Designing an antibody Fv against ZapA

Our target is the cell division protein ZapA from Burkholderiales, or possibly one domain of it: MEQIDVRILDREYRLAVSPDQRERLLEAVSMVDGRMRALRDSGRVAGIDRIAVMAALQLANELLGAPAAGAGTTTTGDIIRRIRSIKEEIDAEIERQERLF

We start from an antibody Fv with these VH and VL sequences: VH: DVQLQESGPSLVKPSQTLSLTCSVTGDSVTSDEWSWIRKFPGNRLEYMGYVDPDGSTNYNPSLKSRISITRDTSKNQYYLDLNSVTTEDTATYYCANLRKGYWGQGTLVTVSA VL: DIVLTQSPATLSVTPGNSVSLSCRASQSIYHYLHWYQQKSHESPRLLIKYNDILESGIPSRFRGRGRGTRFRLSINSVETEDFGMYFCQQDFNDNITFGGGTKLEIK

Predicted starting complex, target first:
């Protein structure tokens, strides 16, 4: 096991990783970092915690929307509607929290 | 809407300093990284440098000895100075925000005796 | 310097057909690869950032994929407005570089 420092949206994280998984971890870091940067630069989401949740949802949606071998029970349209619904619930919850303060 | 506009001379003599201005409207020169990019004859694009929100700069190492990027926050402008130019510096110069995808229309600068 | 090599240099296509443009990096740049379009007498237009994130306002017929050193830009059912130059650009490190471009032209 080795420890590496990675940077995601200008914050450092120290992660433990086996040498044979290091390249995959760096690829994952770049995917998450890119999504978070795109969300920040859009101006629609503020706060690193909200940006991280939205990036995770985008990646999960892509994973669920990928053509699965032999699995055709969930359509892309169904997944997009579910993601939109989850996004709307998150946006509403963030707005509720901001109103309390 | 955000607009970027380059201005400056279209002809510069060798050994002189090429000086260009980028005027930014719809956004602030202190809000993000603001870059200079040039396009040579033959369609090759080259990153030159940027200035960031705190006024620090990042330069292409190949230009570091001759380039200066500055800004005037009261005019919402940023500037390119390229010293000791040669005919190989003939290019179309763009100001840009690469992260948000904003580009000026570009200005052709010819370096000729 | 990280060299980005684009191929082919020119790609001729009939509108309605699909194309794929290649960008190869001289070292791994993970997902830090972006795609631009530049039409004649226009400024570059950002299409895709971080390999596969479509920029707002860009048609869904554009798709980026790849990782590491091999990247492709796909255009499904090319429209007449799509003809022009396409550049890849990396910002994995502070020395930002561009590819040499692929010209997409009408067949």
């Amino acid at each position: 096991m080795e420890q590496i420092d990675v940077r995601i949206l200008d914050r450092e994280y120290r992660l433990a990783v086996s040498p044979d998984q290091r390249e995959r971890l760096l690829e994952a870091v770049s995917m998450v970092d890119g999504r978070m940067r795109a969300l920040r630069d859009s101006g629609r989401v503020a706060g690193i915690d909200r940006i991280a949740v939205m990036a995770a949802l985008q990646l999960a949606n892509e994973l669920l929307g990928a053509p699965a071998a032999g699995a055709g029970t969930t359509t892309t349209g169904d997944i997009i509607r579910r993601i939109r619904s989850i996004k709307e619930e998150i946006d509403a919850e963030i707005e509720r929290q901001e109103r309390l303060f | 809407d955000v607009q970027l506009q380059e201005s400056g001379p279209s002809l510069v003599k060798p050994s002189q300093t090429l000086s260009l201005t980028c005027s930014v409207t719809g956004d602030s020169v202190t809000s993000d990284e603001w870059s200079w990019i040039r396009k040579f004859p033959g369609n090759r694009l080259e990153y030159m440098g940027y200035v960031d929100p705190d006024g620090s700069t990042n330069y292409n190492p190949s230009l570091k000895s001759r380039i200066s990027i500055t800004r005037d926050t009261s005019k919402n402008q940023y500037y390119l100075d390229l010293n000791s130019v040669t005919t190989e510096d003939t290019a179309t110069y763009y100001c840009a925000n690469l992260r948000k995808g904003y580009w000026g229309q570009g200005t052709l600068v010819t370096v000729s005796a | 310097d990280i060299v980005l090599t684009q191929s082919p240099a020119t790609l001729s296509v009939t509108p309605g057909n699909s194309v794929s443009l290649s960008c190869r990096a001289s070292q791994s740049i993970y997902h830090y690869l972006h795609w631009y379009q530049q039409k004649s007498h226009e400024s570059p237009r950002l299409l895709i950032k971080y390999n596969d994130i479509l920029e707002s306002g860009i048609p869904s017929r554009f798709r980026g994929r790849g990782r590491g050193t091999r990247f492709r830009l796909s255009i499904n059912s090319v429209e007449t407005e799509d003809f022009g130059m396409y550049f890849c650009q990396q910002d994995f490190n502070d020395n930002i570089t561009f590819g040499g471009g692929t010209k997409l032209e009408i067949k």

The site is a helical surface of ZapA, running mainly from E23 to D41, with E62 nearby. Numbering is sequential along each chain and follows no antibody scheme. The structures and outcomes we discuss all come from a computer model, so they are plausible predictions that no measurement has confirmed.

At one end of the site, VL Y30 hydrogen bonds to target E23, and VL R67 forms a salt bridge with target E27. In the middle, VL H31 and Y32 hydrogen bond to target S30 and D33, respectively, while VL Y50 lies across target G34 and R37. Further along, VL D52 pairs with target R35, and VL K49 and I53 rest against target A38. VH R99 pairs with target D41 but also sits near the target's positively charged R37 and R40. We compare each candidate with the parent sequence, meaning the best design so far.

1. When K to M at position 49 of VL is introduced, the complex is predicted to be far weaker. This framework lysine rests against target A38, and with methionine the model finds no reliable placement for the antibody. Methionine keeps a long, flexible side chain but has no charge, so the charge may matter beside target D41. We keep the lysine.

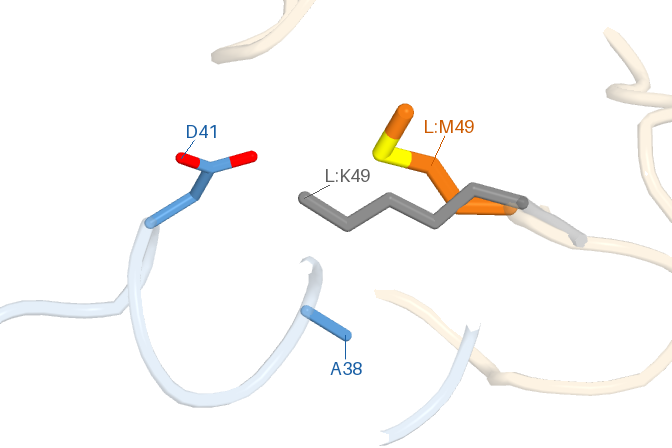
K to M at VL position 49 is overlaid on the parent's pose near target A38 and D41, with the old side chain gray, the new one orange and target residues blue. Here and below, any dashes link polar atoms that lie close in one sampled model; a bond that most other predictions lack is treated as absent in the text.

2. Carrying N to T at position 93 of VL, the antibody is expected to bind far worse than the parent sequence. This CDR-L3 asparagine has no stable contact with ZapA, yet the threonine variant cannot be docked with confidence. The contacts do not explain this, although a branched side chain might alter the loop's shape. We drop the mutation.

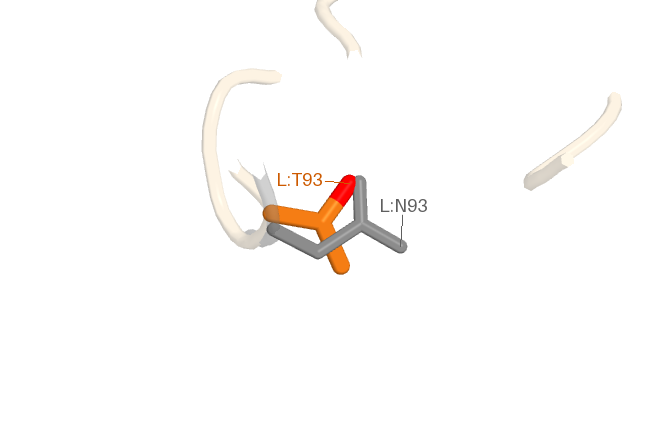
N to T at VL position 93 is overlaid on the parent's pose, with no target residue near enough to draw.

3. As for D to E at position 91 of VL, the antibody ends up with better predicted binding. The aspartate, in CDR-L3, makes no lasting contact, whereas glutamate forms a salt bridge with target R37 and the antibody shifts on the helix. The charge is the same, so the extra methylene probably supplies the reach. This candidate becomes the parent sequence.

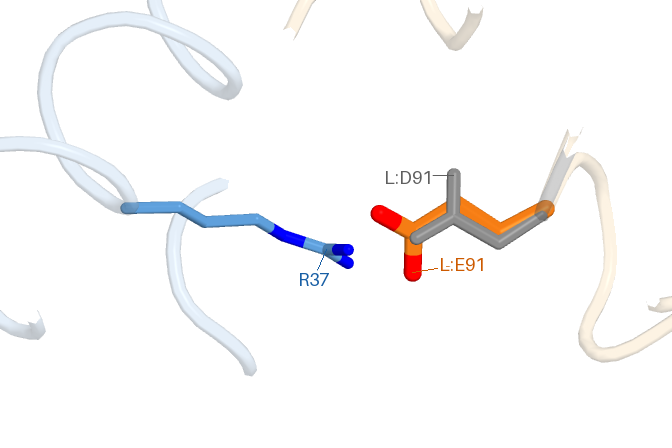
D to E at VL position 91 is shown with target R37, the earlier antibody overlaid on the new pose.

4. When Y to L at position 30 and Y to F at position 32 enter VL together, the modelled complex is much weaker. In the parent's CDR-L1, VL Y30 hydrogen bonds to target E23 and also covers target L26, E27 and S30. VL Y32 lies against target S30 and D33, hydrogen bonding to the latter. The candidate loses both hydroxyls and one ring, and no convincing binding arrangement remains. We cannot divide the blame, and we keep neither mutation.

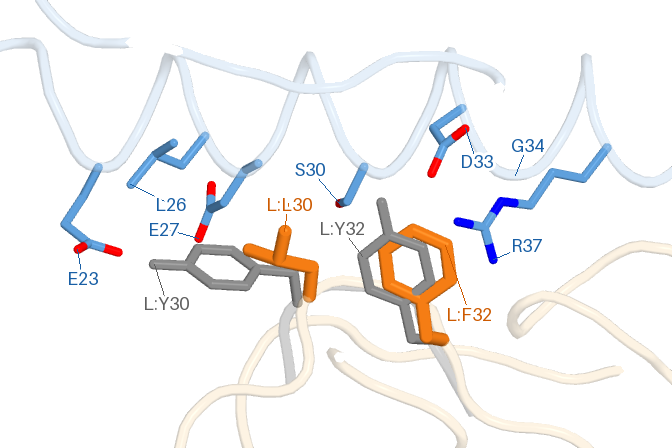
Y to L at VL position 30 and Y to F at VL position 32 are overlaid near target E23, L26, E27, S30, D33, G34 and R37.

5. Carrying Y to N at position 30 and Y to F at position 50, both in VL, the antibody is predicted to bind far worse than the parent sequence. Asparagine is probably too small to span the patch from target E23 to S30 as the tyrosine does. Phenylalanine, in CDR-L2, retains the ring that lay over target G34 and R37. That casts more suspicion on position 30, but there is no dependable structure to inspect. The parent sequence stays.

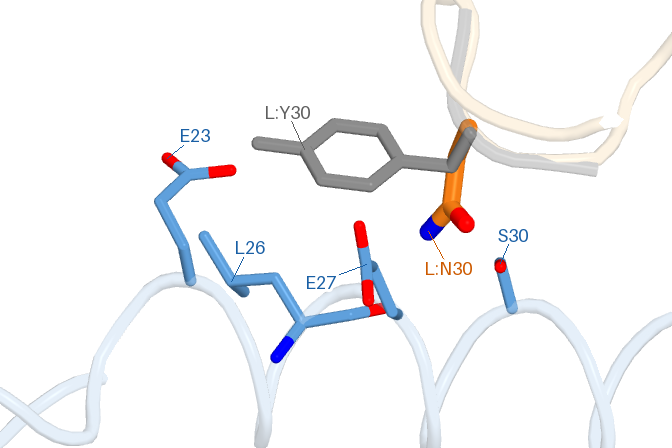
Y to N at VL position 30 is overlaid near target E23, L26, E27 and S30.

6. As for Y to N at position 32 of VL, the antibody ends up binding much worse in the model. The tyrosine touches target S30 and hydrogen bonds to target D33, while the asparagine variant has no well-defined position on ZapA. Asparagine can donate a hydrogen bond too, so polarity alone seems insufficient without the ring's length and surface. We keep the tyrosine.

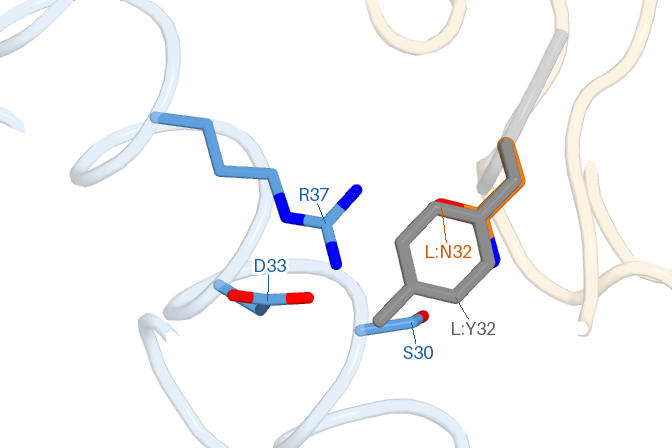
Y to N at VL position 32 is overlaid near target S30, D33 and R37.

7. When E to D at position 91 and D to E at position 94 are introduced in VL, the predicted complex is weaker. Shortening VL residue 91 removes the salt bridge to target R37, and VL residue 94, also in CDR-L3, has no consistent contact either way. Elsewhere, VH R99 again approaches target R37, and VL H31 loses a hydrogen bond to target S30. The missing bridge is the likeliest cause, and we discard the pair.

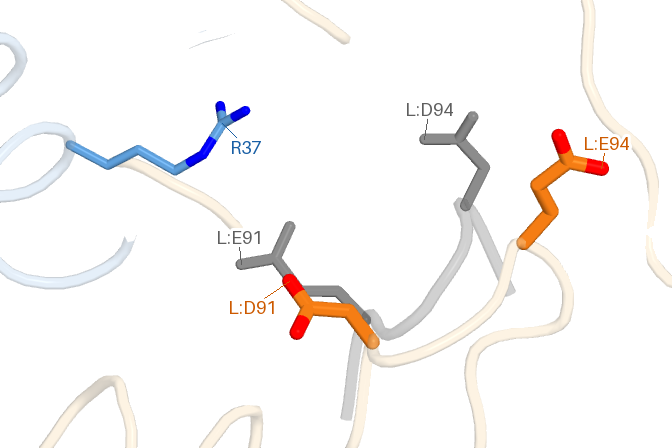
E to D at VL position 91 and D to E at VL position 94 are shown with target R37.

8. Carrying E to D at position 91 and D to K at position 94 of VL, the antibody is computed to bind worse than the parent sequence. The bridge to target R37 disappears, and the lysine finds no steady partner. The antibody shifts, VH R99 comes near target R37, and VL Y30 loses touch with target S30. Opposite charges at position 94 give similar outcomes, which points to the shared mutation at 91. We stay with the parent sequence.

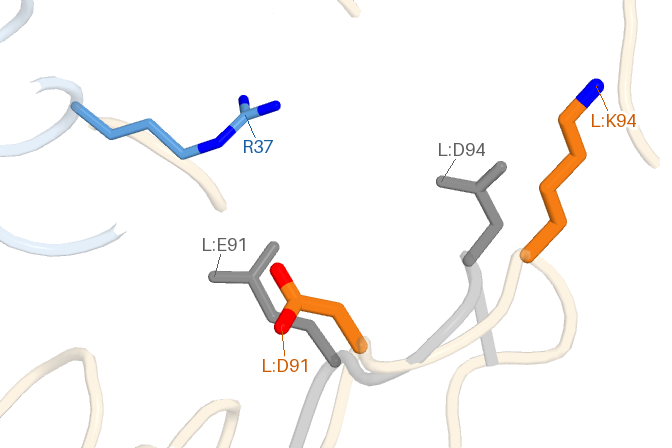
E to D at VL position 91 and D to K at VL position 94 are shown with target R37.

9. As for Y to F at position 30 with Y to L at position 50 of VL, predicted binding ends up far worse. The first mutation removes the hydroxyl that bonds to target E23, and the second removes the ring over target G34 and R37. Glycine leaves an open patch on a helix, which a flat ring may cover better than a branched leucine. This is only an inference, since the model cannot place the candidate reliably. Neither mutation goes forward.

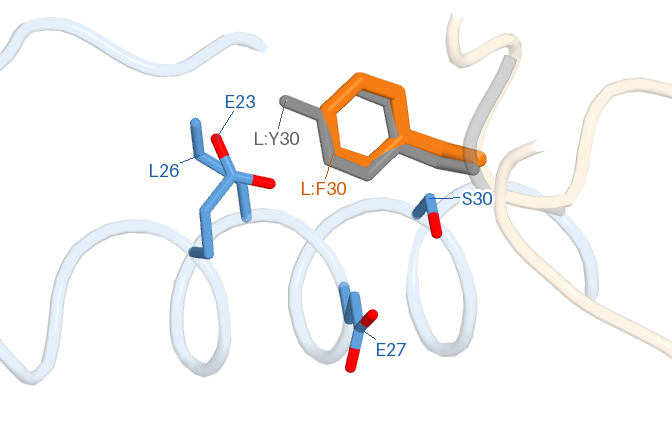
Y to F at VL position 30 is overlaid near target E23, L26, E27 and S30.

10. When K to N at position 49 and Y to Q at position 50 are introduced in VL, the complex is expected to be far weaker. In the parent, the lysine only grazes target A38 and D41, while the tyrosine covers target G34 and R37. With two amides in their place, no clear binding mode emerges. Losing the charge, the ring or both could be responsible, and the parent sequence stands.

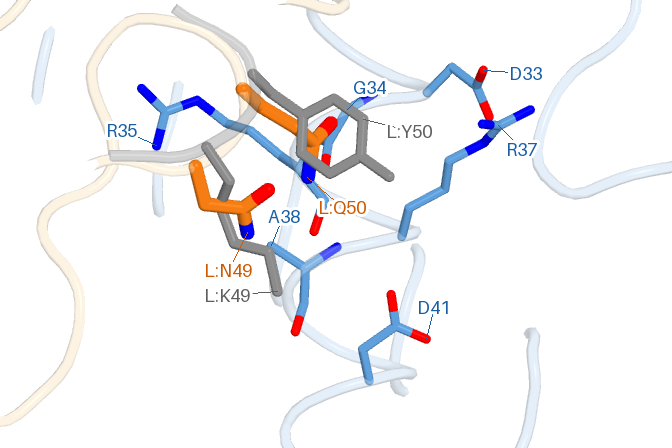
K to N at VL position 49 and Y to Q at VL position 50 are overlaid near target D33, G34, R35, R37, A38 and D41.

11. Carrying Y to F at both positions 30 and 50 of VL, the antibody is predicted to bind worse than the parent sequence. Both rings keep their packing partners, which may be why the setback is smaller than in candidate 9. However, the hydrogen bond from VL residue 30 to target E23 is gone, and VH R99 moves near target R37. The lost bond is a plausible cause, though neither mutation is tested alone. We set this candidate aside.

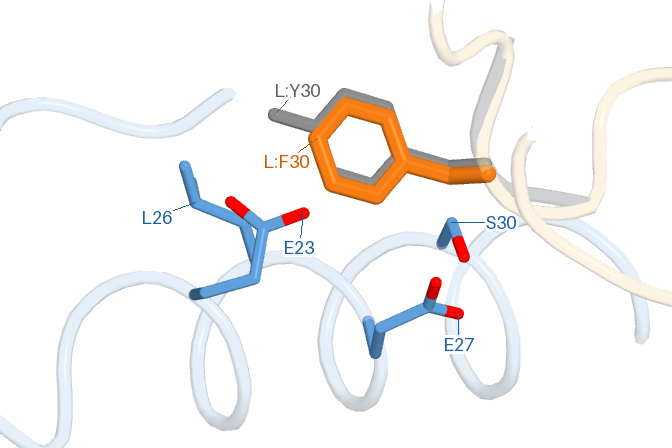
Y to F at VL position 30 is shown with target E23, L26, E27 and S30.

12. As for R to N at position 99 of VH with H to N at position 31 of VL, the antibody ends up binding better in the model. The CDR-H3 arginine sits near target R40, whereas the neutral asparagine just brushes target R40 and D41, probably easing repulsion. In CDR-L1, VL N31 preserves hydrogen bonding to target S30 but gives up the histidine's contact with target M31. The pose shifts, bringing VH D32 near the similarly charged target D41. We cannot credit either mutation alone, and both join the parent sequence.

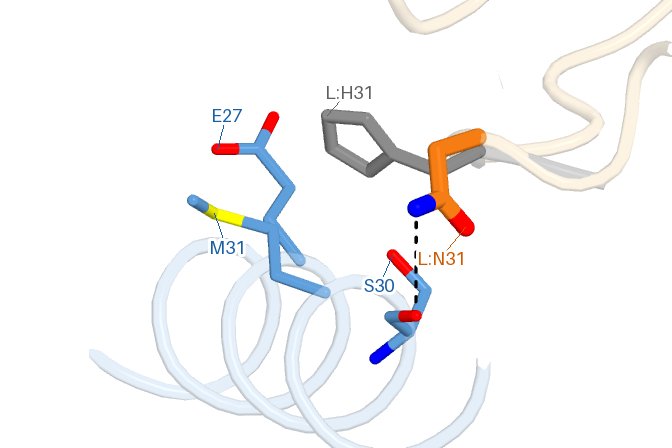
H to N at VL position 31 is shown with target E27, S30 and M31.

13. When Y to F at position 50 and D to N at position 52 are introduced in VL, the predicted complex is tighter. Phenylalanine covers target G34 and R37 as tyrosine does. Nearby in CDR-L2, the aspartate forms a salt bridge with target R35 but lies close to the negative target E62. Asparagine holds that arginine by a hydrogen bond, presumably without the repulsion. VL N31 also gains a backbone hydrogen bond to target S30. The improvement belongs to the pair, and we carry both forward.

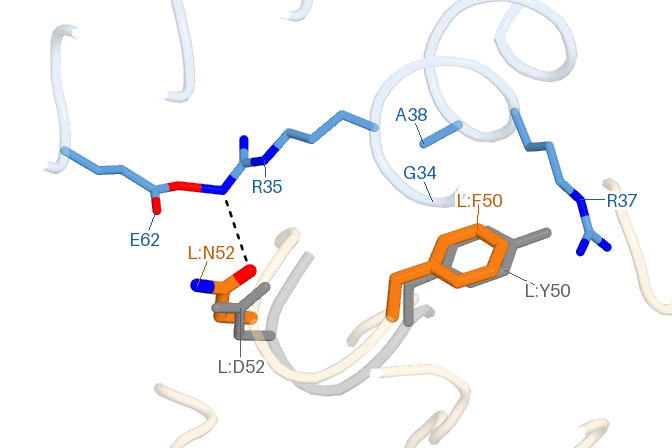
Y to F at VL position 50 and D to N at VL position 52 are shown with target G34, R35, R37, A38 and E62.

14. Carrying D to S at position 54 of VH, the antibody is expected to bind much like the parent sequence. Neither side chain at this CDR-H2 position engages ZapA consistently, so there seems little to gain or lose. We retain the aspartate.

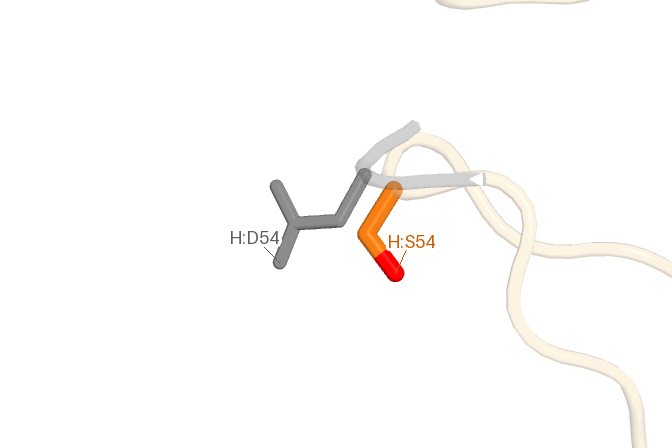
D to S at VH position 54 is shown, with no target residue near enough to draw.

15. As for Y to N at position 30 of VL on its own, predicted binding ends up far worse. Tyrosine hydrogen bonds to target E23 and lies along target E23, L26 and E27, while asparagine touches only target S30. This single mutation supports our suspicion from candidate 5 that a short amide cannot cover this patch. The parent sequence is unchanged.

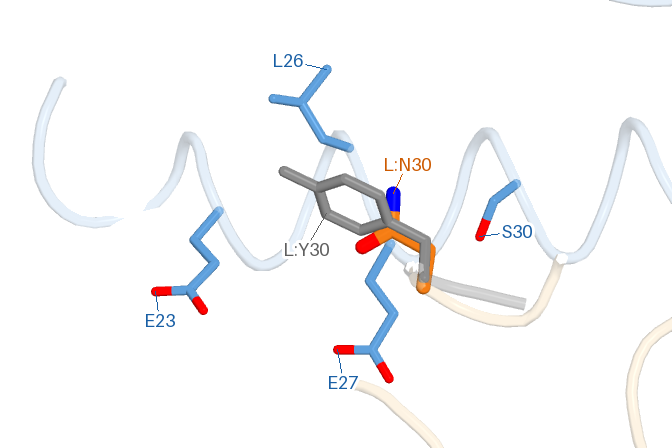
Y to N at VL position 30 is shown with target E23, L26, E27 and S30.

The best design overall is candidate 13: VH: DVQLQESGPSLVKPSQTLSLTCSVTGDSVTSDEWSWIRKFPGNRLEYMGYVDPDGSTNYNPSLKSRISITRDTSKNQYYLDLNSVTTEDTATYYCANLNKGYWGQGTLVTVSA VL: DIVLTQSPATLSVTPGNSVSLSCRASQSIYNYLHWYQQKSHESPRLLIKFNNILESGIPSRFRGRGRGTRFRLSINSVETEDFGMYFCQQEFNDNITFGGGTKLEIK

It differs from the start in carrying VH N99 and VL N31, F50, N52 and E91. It is predicted to bind far better, and its interface is modelled with confidence.

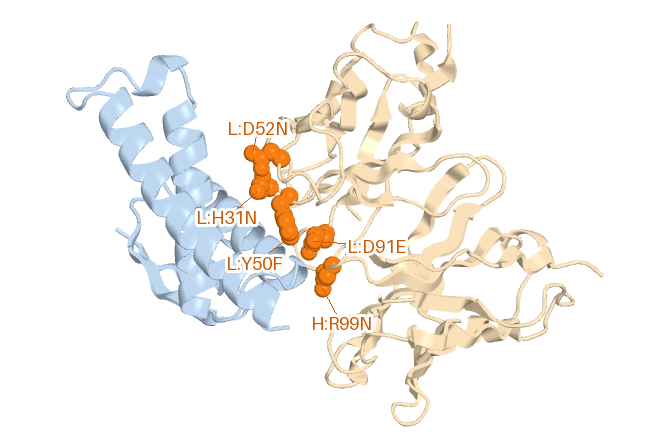
The whole final complex shows ZapA in pale blue and the antibody in pale orange, with side chains that differ from the start as orange spheres.

So what does ZapA want from a binder? The predictions favor an interface carried mainly by VL, with three aromatic rings along the helix. Tyrosines at VL positions 30 and 32 combine packing with hydrogen bonds to target E23 and D33. At VL position 50, over target G34 and R37, a ring without the hydroxyl appears sufficient, and nearby VL I53 adds packing against target R35 and A38.

Around these rings, the predictions favor opposite charges with enough reach. In the final model, VL E91 pairs with target R37, VL R67 with target E27, and VL K49 with target D41, which VH K100 also touches. Where the target's charges are mixed, neutral asparagines at VL 52 and VH 99 appear suitable, as does VL N31 beside target S30, though each is tested only alongside another mutation.

The predictions argue against replacing the rings with smaller side chains, shortening VL E91, removing the lysine at VL 49, or leaving a positive charge beside target R37 and R40. They also caution, through VL N93, against assuming that a loop residue is free to change just because it makes no steady contact.